The target is a gas vesicle protein from Streptomycetaceae.

Target sequence: MIPTLITLPRTAADEIGPRRPGAIYQNADGRFEVLALITDSREAAQLLRRDSARWAVIVRDTLRPDGQPFAVGSVWTTSDYLLREGRPAYTQAA

Starting nanobody, numbered sequentially along the chain: EVQLVESGGGLVQPGGSLRLSCAASGFTLSRFDEIHWVRRAPGKGEELVARLLLVGGSTYYADSVKGRFTISADISKNTAYLQMNSLRVEDTAVYYCARRELPVRDLPGGGGIDHWGQGTLVTVSS

The two are predicted to dock like this:
């Protein structure tokens, strides 16, 4: 069963960028696979230990064969490069 | 008291199957937890066998067990599992489960395994 897509505010969607479960992206820190998106603001704030957080991304370092998952709250910028598209997880609010 | 308790080990012939369980007690598994199964054969170091991130269901398997072992969890039962099929003599080891709380980039701490069970022995022999 395919999960129901959720609607995100435009600001959150822009900040997350193209990161979707299964996506692979690269930046100066390494190459990462997206494992999950956390779009519940309370969960994201608790996970990232930041009251202002509204979302989080769980990733793993793909340059290590046994790379362990970790959470990030970093905004997508022009320094990030999408290498593989992931699965749909949300739609942006109009 | 916070515990992880493994069970389901035993003696099995090559080609056989076993299902290991890892029951959490004194705490509740969270969707942000990661469950590890690690094994230690006599005279050998630790080998990460399988890893499951509960949210999203992402898994990792050692090459030596891919296609034969399956990690899973049932949060409603506060328990994780390792299904071991097509067992081989080289799978003989003490199997431990562990919970890893998910670390956050740029924050101190996290990423370490905070609990190990006492282990359950799996012996694969004719």
């Amino acid at each position: 069963m395919i999960p129901t897509l959720i609607t995100l505010p435009r600001t959150a969607a822009d900040e997350i960028g193209p990161r979707r479960p299964g996506a692979i992206y690269q930046n100066a820190d390494g190459r990462f696979e997206v494992l999950a998106l956390i779009t519940d603001s309370r969960e994201a704030a608790q996970l990232l230990r930041r009251d202002s957080a509204r979302w989080a991304v769980i990733v793993r370092d793909t340059l290590r064969p046994d790379g362990q998952p970790f959470a990030v709250g970093s905004v997508w910028t022009t320094s990030d490069y999408l290498l593989r598209e992931g699965r749909p997880a949300y739609t942006q609010a109009a | 008291e916070v515990q992880l308790v493994e069970s389901g080990g035993g003696l099995v012939q090559p080609g056989g199957s076993l299902r290991l369980s890892c029951a959490a007690s004194g705490f509740t598994l969270s969707r942000f937890d990661e469950i590890h199964w690690v094994r230690r054969a006599p005279g050998k170091g630790e080998e990460l066998v399988a890893r499951l991130l509960l949210v999203g269901g992402s898994t990792y398997y050692a090459d030596s067990v891919k296609g034969r072992f399956t990690i899973s969890a049932d949060i409603s039962k506060n328990t994780a599992y390792l299904q071991m099929n097509s067992l081989r003599v080289e799978d003989t080891a003490v199997y431990y489960c562990a919970r890893r709380e998910l670390p956050v980039r740029d924050l101190p701490g996290g990423g370490g395994i905070d609990h190990w069970g006492q282990g359950t022995l799996v012996t694969v022999s004719s």

All structures described here, and all gains, losses and neutral effects, are computed rather than measured.

Within the binder, the P103L replacement decreases predicted affinity for the target. Pro103, in CDR3, rests against target Phe70 and forms a backbone hydrogen bond with target Ala71. Leucine keeps no stable contact, and the nearby salt bridge from binder Arg105 to target Asp29 also disappears. Proline restricts backbone rotation, so it probably holds this loop in a shape that fits the target.

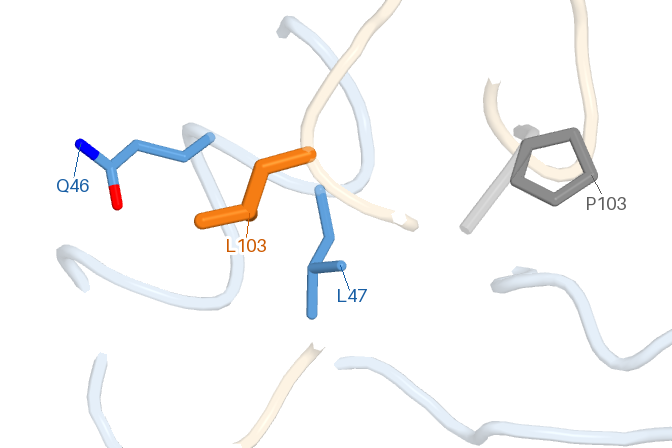
P103L near target Gln46 and Leu47, with the old binder laid onto the new pose, the old side chain gray, the new one orange and target residues blue. In every panel, a dashed line is a polar contact in that particular model; a bond that most other predictions lack is treated as absent in the text.

The predicted outcome of R51L for engagement of the target is a large loss. In CDR2, Arg51 hydrogen-bonds to the backbone of target Asp66 and Gly67. Leucine still reaches this target loop, at Gln68 and Pro69, but its side chain cannot donate hydrogen bonds. Nonpolar contact appears to be a poor substitute here.

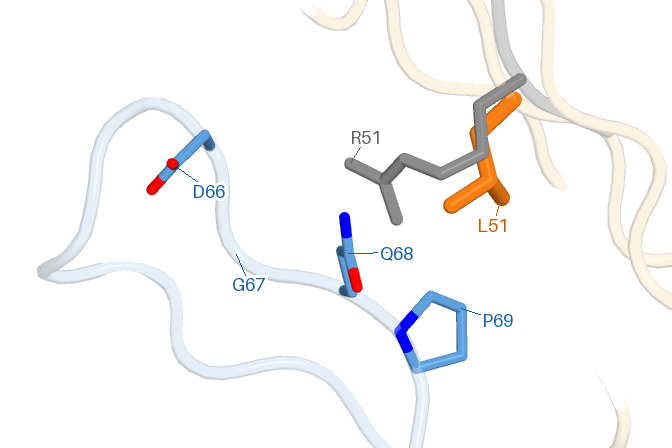
R51L with target Asp66, Gly67, Gln68 and Pro69.

Versus the parent sequence, meaning the best design so far, E101R is predicted to bind better. Neither glutamate nor arginine at this CDR3 position makes a steady target contact, although binder Val104 gains one with target Leu47. The charge reversal may act through loop shape or longer-range electrostatics, but direct contacts do not explain it. E101R is carried forward.

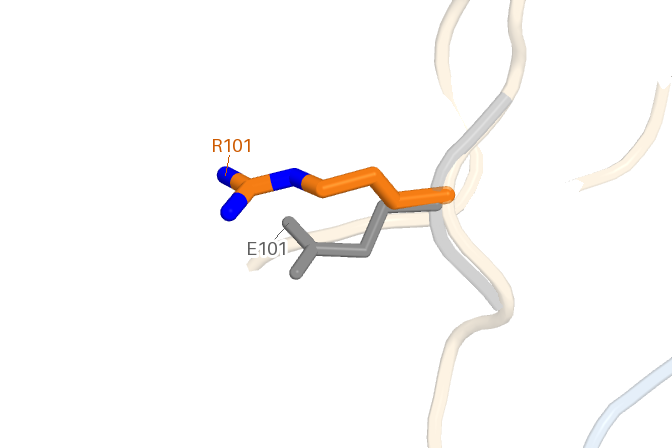
E101R, with no target residue close enough to be drawn.

The L53D/L102I change greatly decreases modelled affinity. In the parent sequence, Leu53 of CDR2 lies against target Leu35 and Pro69, while Leu102 of CDR3 meets target Ile58, Pro69 and Phe70. The new design cannot be placed reliably on the target. Burying a charged aspartate among nonpolar groups is a plausible cost, though the effects of the two replacements cannot be separated.

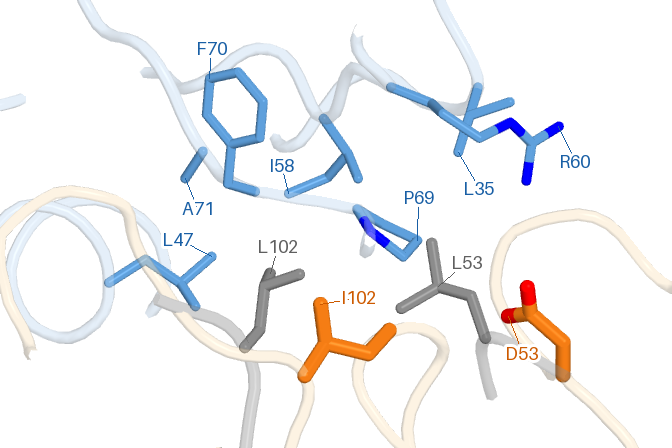
L53D/L102I with target Leu35, Leu47, Ile58, Arg60, Pro69, Phe70 and Ala71.

For G56L, the computed outcome is essentially no change in engagement. Gly56 in CDR2 only grazes target Ala36, whereas leucine reaches target Leu35 and Pro69. Meanwhile, binder Arg51 loses its hydrogen bonds to the target backbone, and binder Glu34 loses contact with target Pro69. The gains and losses may cancel, and the parent sequence stays as it is.

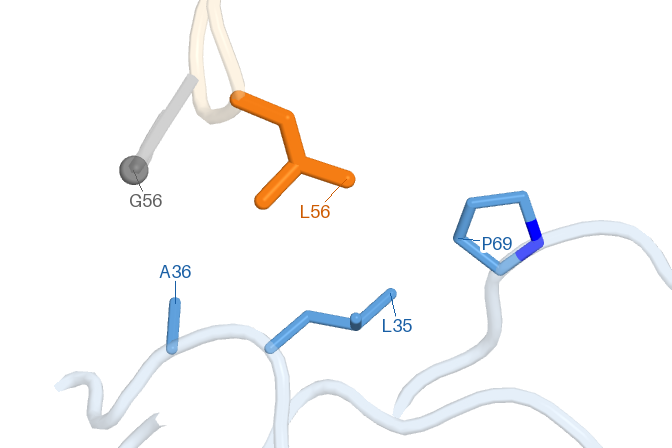
G56L with target Leu35, Ala36 and Pro69.

Compared with the parent sequence, G56D/P108D is expected to bind far worse. Asp56 makes only marginal contact with target Leu35, which binder Leu53 and Ser58 no longer touch. In CDR3, the backbone of Pro108 hydrogen-bonds to target Arg49, but Asp108 has no lasting contact. A charge beside a hydrophobic patch, a looser loop, or both could be responsible.

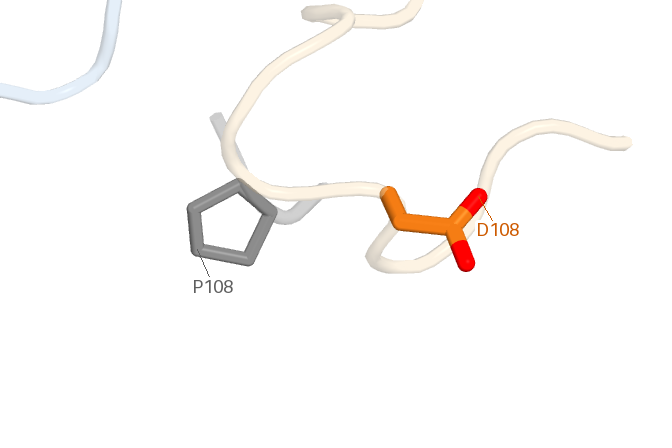
P108D, with the old binder laid onto the new pose and no target residue near enough to be drawn.

On its own, P108G sharply decreases predicted affinity. The backbone hydrogen bond to target Arg49 is again lost, and target Leu47 now touches binder Leu102 instead of Val104. Glycine has the same backbone carbonyl as proline but much more freedom to move. This suggests that the proline ring serves to position the backbone, which neither glycine nor aspartate would do as well.

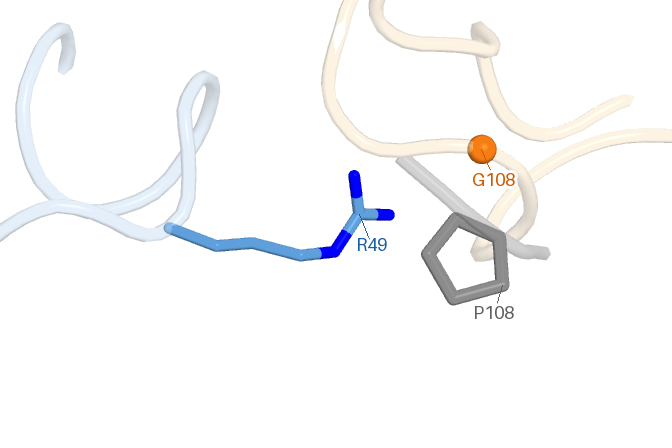
P108G with target Arg49.

The modelled outcome of F32V/L102I is a loss of engagement. In CDR1, binder Phe32 spans target Ile38, Glu43 and Leu47, and the smaller valine no longer reaches Glu43. Ile102 keeps target Pro69 and Phe70 but exchanges Ile58 for Leu47, and binder Pro108 loses its hydrogen bond. Valine may be too short to cover the target helix, although this design isolates neither replacement.

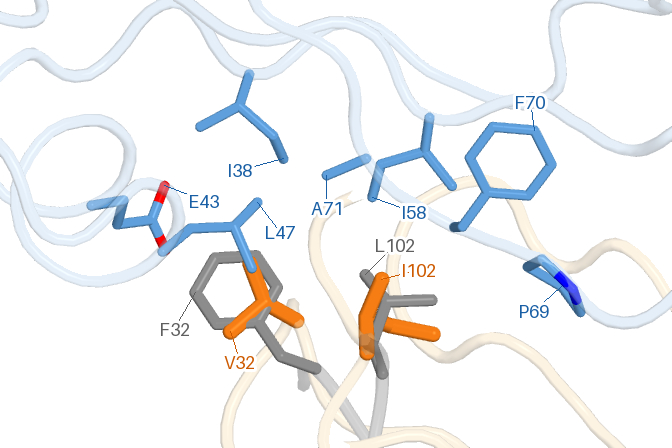
F32V/L102I with target Ile38, Glu43, Leu47, Ile58, Pro69, Phe70 and Ala71.

Versus the parent sequence, P103V is predicted to bind far worse. Valine only brushes target Phe70 and Ala71, where proline sits closely. The backbone hydrogen bonds from binder Arg105 to target Ala71 and from binder Pro108 to target Arg49 are lost too. Since leucine also disturbs neighboring contacts, position 103 seems to need the geometry of proline more than a hydrophobic group.

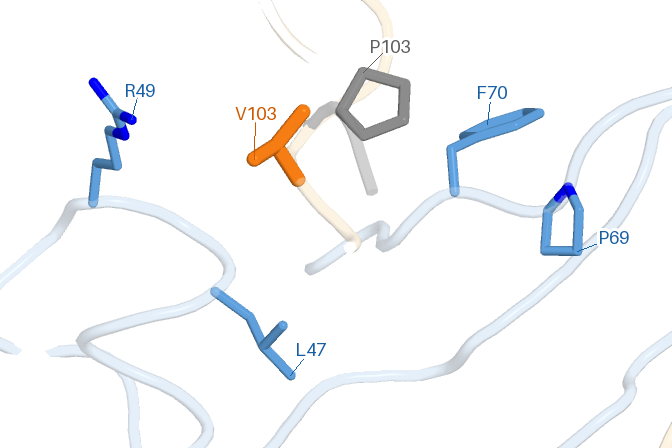
P103V with target Leu47, Arg49, Pro69 and Phe70.

Within the binder, E34I increases computed affinity for the target. Glutamate and isoleucine at this CDR1 position both lie against target Pro69. Isoleucine probably suits that nonpolar ring better, because it can be buried without stripping water from a charge. Elsewhere, binder Leu102 gains contact with target Leu47, while binder Arg100 gives up its hydrogen bond to the Pro69 backbone. E34I joins E101R in the parent sequence.

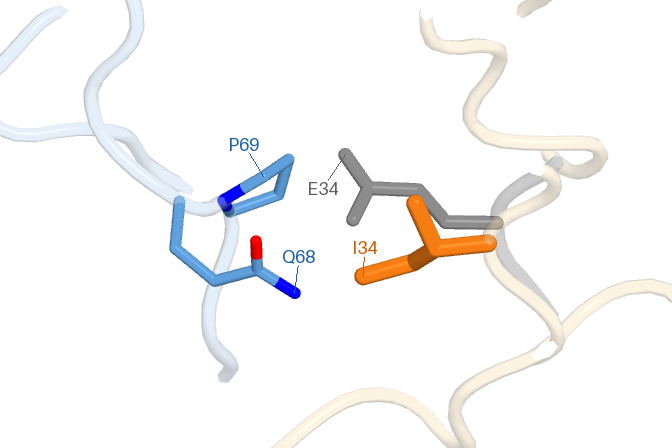
E34I with target Gln68 and Pro69.

The expected outcome of V55R/R105I for engagement is a large loss. Val55 in CDR2 sits at the edge of target Ala36, Ile38 and Ile58. Binder Arg105 pairs with target Asp29 and lies along target Phe32, Phe70 and Val72. The new design has no dependable bound arrangement, so its contacts are unknown. It may suffer from a bulky charge beside a nonpolar surface, from removal of the salt bridge, or from both.

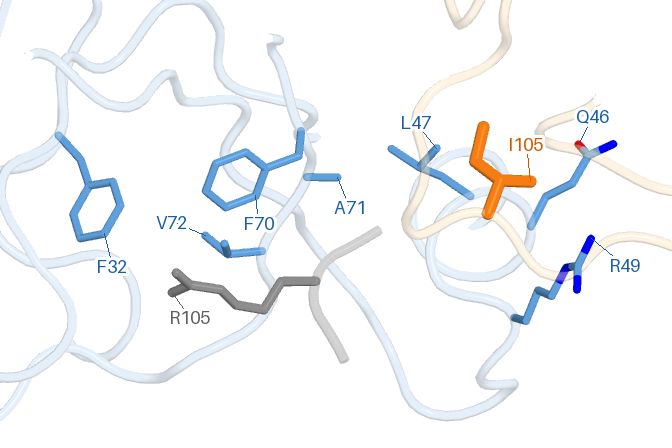
R105I, with the variant laid onto the earlier design's pose, beside target Phe32, Gln46, Leu47, Arg49, Phe70, Ala71 and Val72.

Against the parent sequence, G110S is modelled to bind about equally well. Gly110 in CDR3 has no persistent target contact, and serine only skims target Arg49. A small polar group seems to be tolerated at this margin of the interface without adding much. The replacement is not kept.

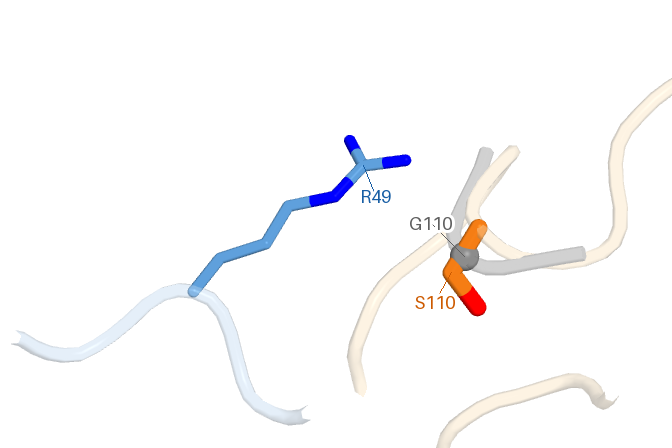
G110S with target Arg49.

The F32W/R105I change decreases the binder's predicted affinity. Tryptophan touches the same target residues as phenylalanine, and binder His36 gains a hydrogen bond to target Gln68. Ile105 retains target Phe70, Val72 and the backbone bond to Ala71, but loses the Asp29 salt bridge and the contact with target Phe32. The missing charge pair is a likely cause, though the bulk of tryptophan may also matter.

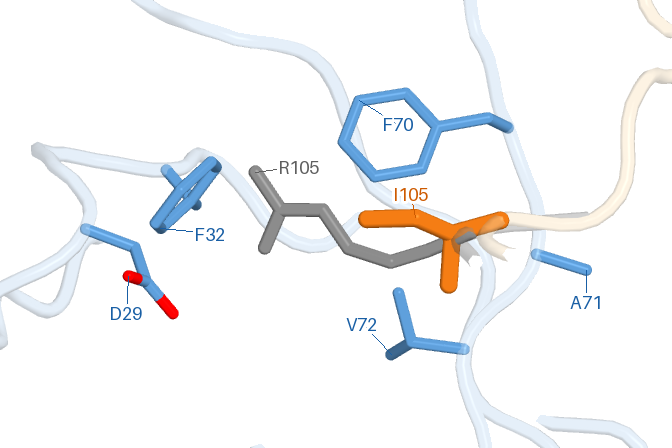
R105I with target Asp29, Phe32, Phe70, Ala71 and Val72.

For L102W, the computed outcome is a large loss of engagement. Binder Leu102 nestles among target Leu47, Ile58, Pro69 and Phe70, whereas the tryptophan design yields no trustworthy placement. Both side chains are hydrophobic, so size and shape are the likelier problem: the rigid indole ring probably does not fit this space.

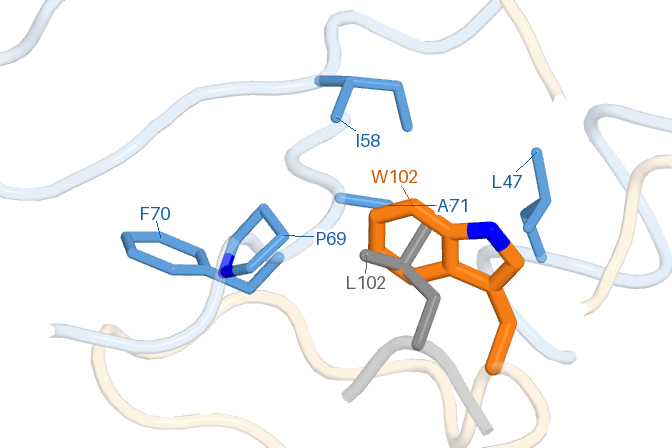
L102W with target Leu47, Ile58, Pro69, Phe70 and Ala71.

Versus the parent sequence, F32L/L102I is predicted to bind better. Leu32 gives up target Ile38 and lies along the helix at Glu43, Gln46 and Leu47. Ile102 keeps target Ile58 and Phe70 and adds Ala71, while leaving Leu47 and Pro69, which binder Arg101 and Pro103 respectively pick up. Binder Leu53 also gains target Ile58.

Both replacements are carried forward. The contrast with F32V/L102I suggests that leucine suits the helix better than valine, but that design also lacks E34I, and L102I is never tested alone. The credit therefore belongs to the pair.

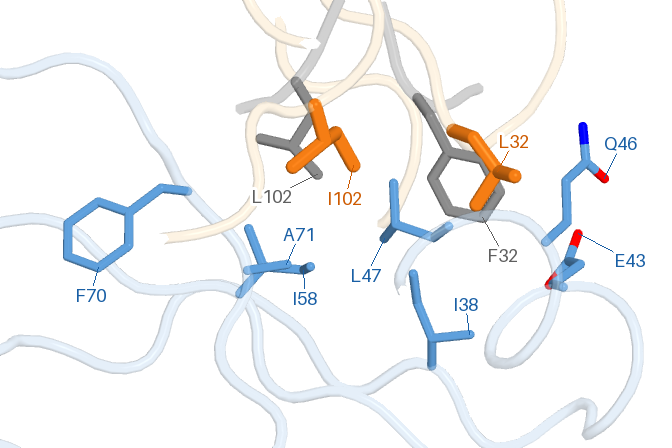
F32L/L102I with target Ile38, Glu43, Gln46, Leu47, Ile58, Phe70 and Ala71.

Within the binder, L32H/R51I decreases modelled affinity. His32 forms a hydrogen bond with target Glu43 but loses Gln46, and binder Arg101 and Val104 both lose target Leu47. Ile51 rests against target Gly67, Gln68 and Pro69 without the hydrogen bonds that arginine makes to this loop. That echoes R51L and may explain the decline, although histidine could contribute.

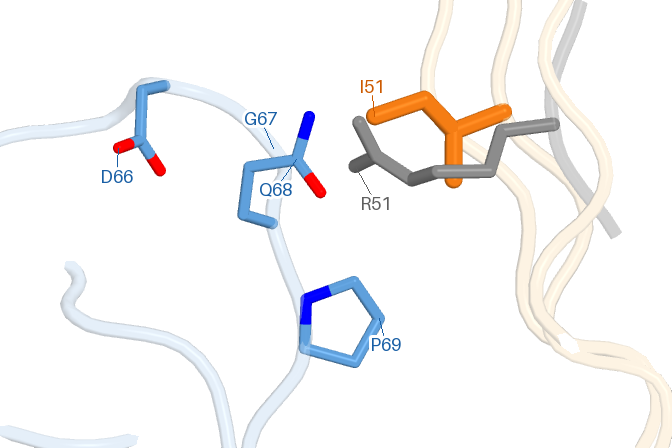
R51I with target Asp66, Gly67, Gln68 and Pro69.

The best design overall is F32L/E34I/E101R/L102I. It is predicted to bind far better than the starting nanobody, and its interface is modelled with confidence.

Its sequence is: EVQLVESGGGLVQPGGSLRLSCAASGFTLSRLDIIHWVRRAPGKGEELVARLLLVGGSTYYADSVKGRFTISADISKNTAYLQMNSLRVEDTAVYYCARRRIPVRDLPGGGGIDHWGQGTLVTVSS

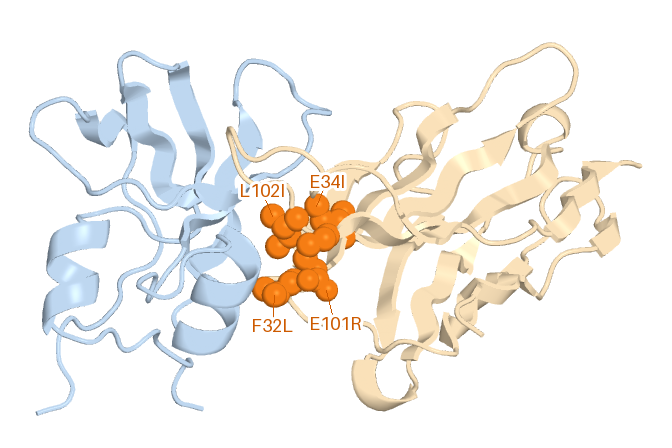
The whole final complex, with the target pale blue, the binder pale orange and the side chains that differ from the start as orange spheres.

For this target, the predictions favor a binder that covers the nonpolar surface with medium-sized aliphatic side chains. Binder Leu32 lies along the target helix, Ile34 meets target Pro69, Leu53 covers target Leu35 and Ile58, and Ile102 fits against target Ile58, Phe70 and Ala71. Around these, the predictions favor arginine at binder position 51, to hydrogen-bond with the backbone of target Asp66 and Gly67, and probably at 105, to pair with target Asp29. Arginine is also preferred to glutamate at binder position 101, for less clear reasons. Prolines at binder positions 103 and 108 appear to shape CDR3 for backbone bonds to target Ala71 and Arg49.

The predictions argue against replacing either proline, putting tryptophan at binder position 102, or making position 51 nonpolar. Less certainly, because the evidence comes from paired replacements, they also disfavor charged side chains at binder positions 53, 55 and 56, where CDR2 faces the target's hydrophobic strands.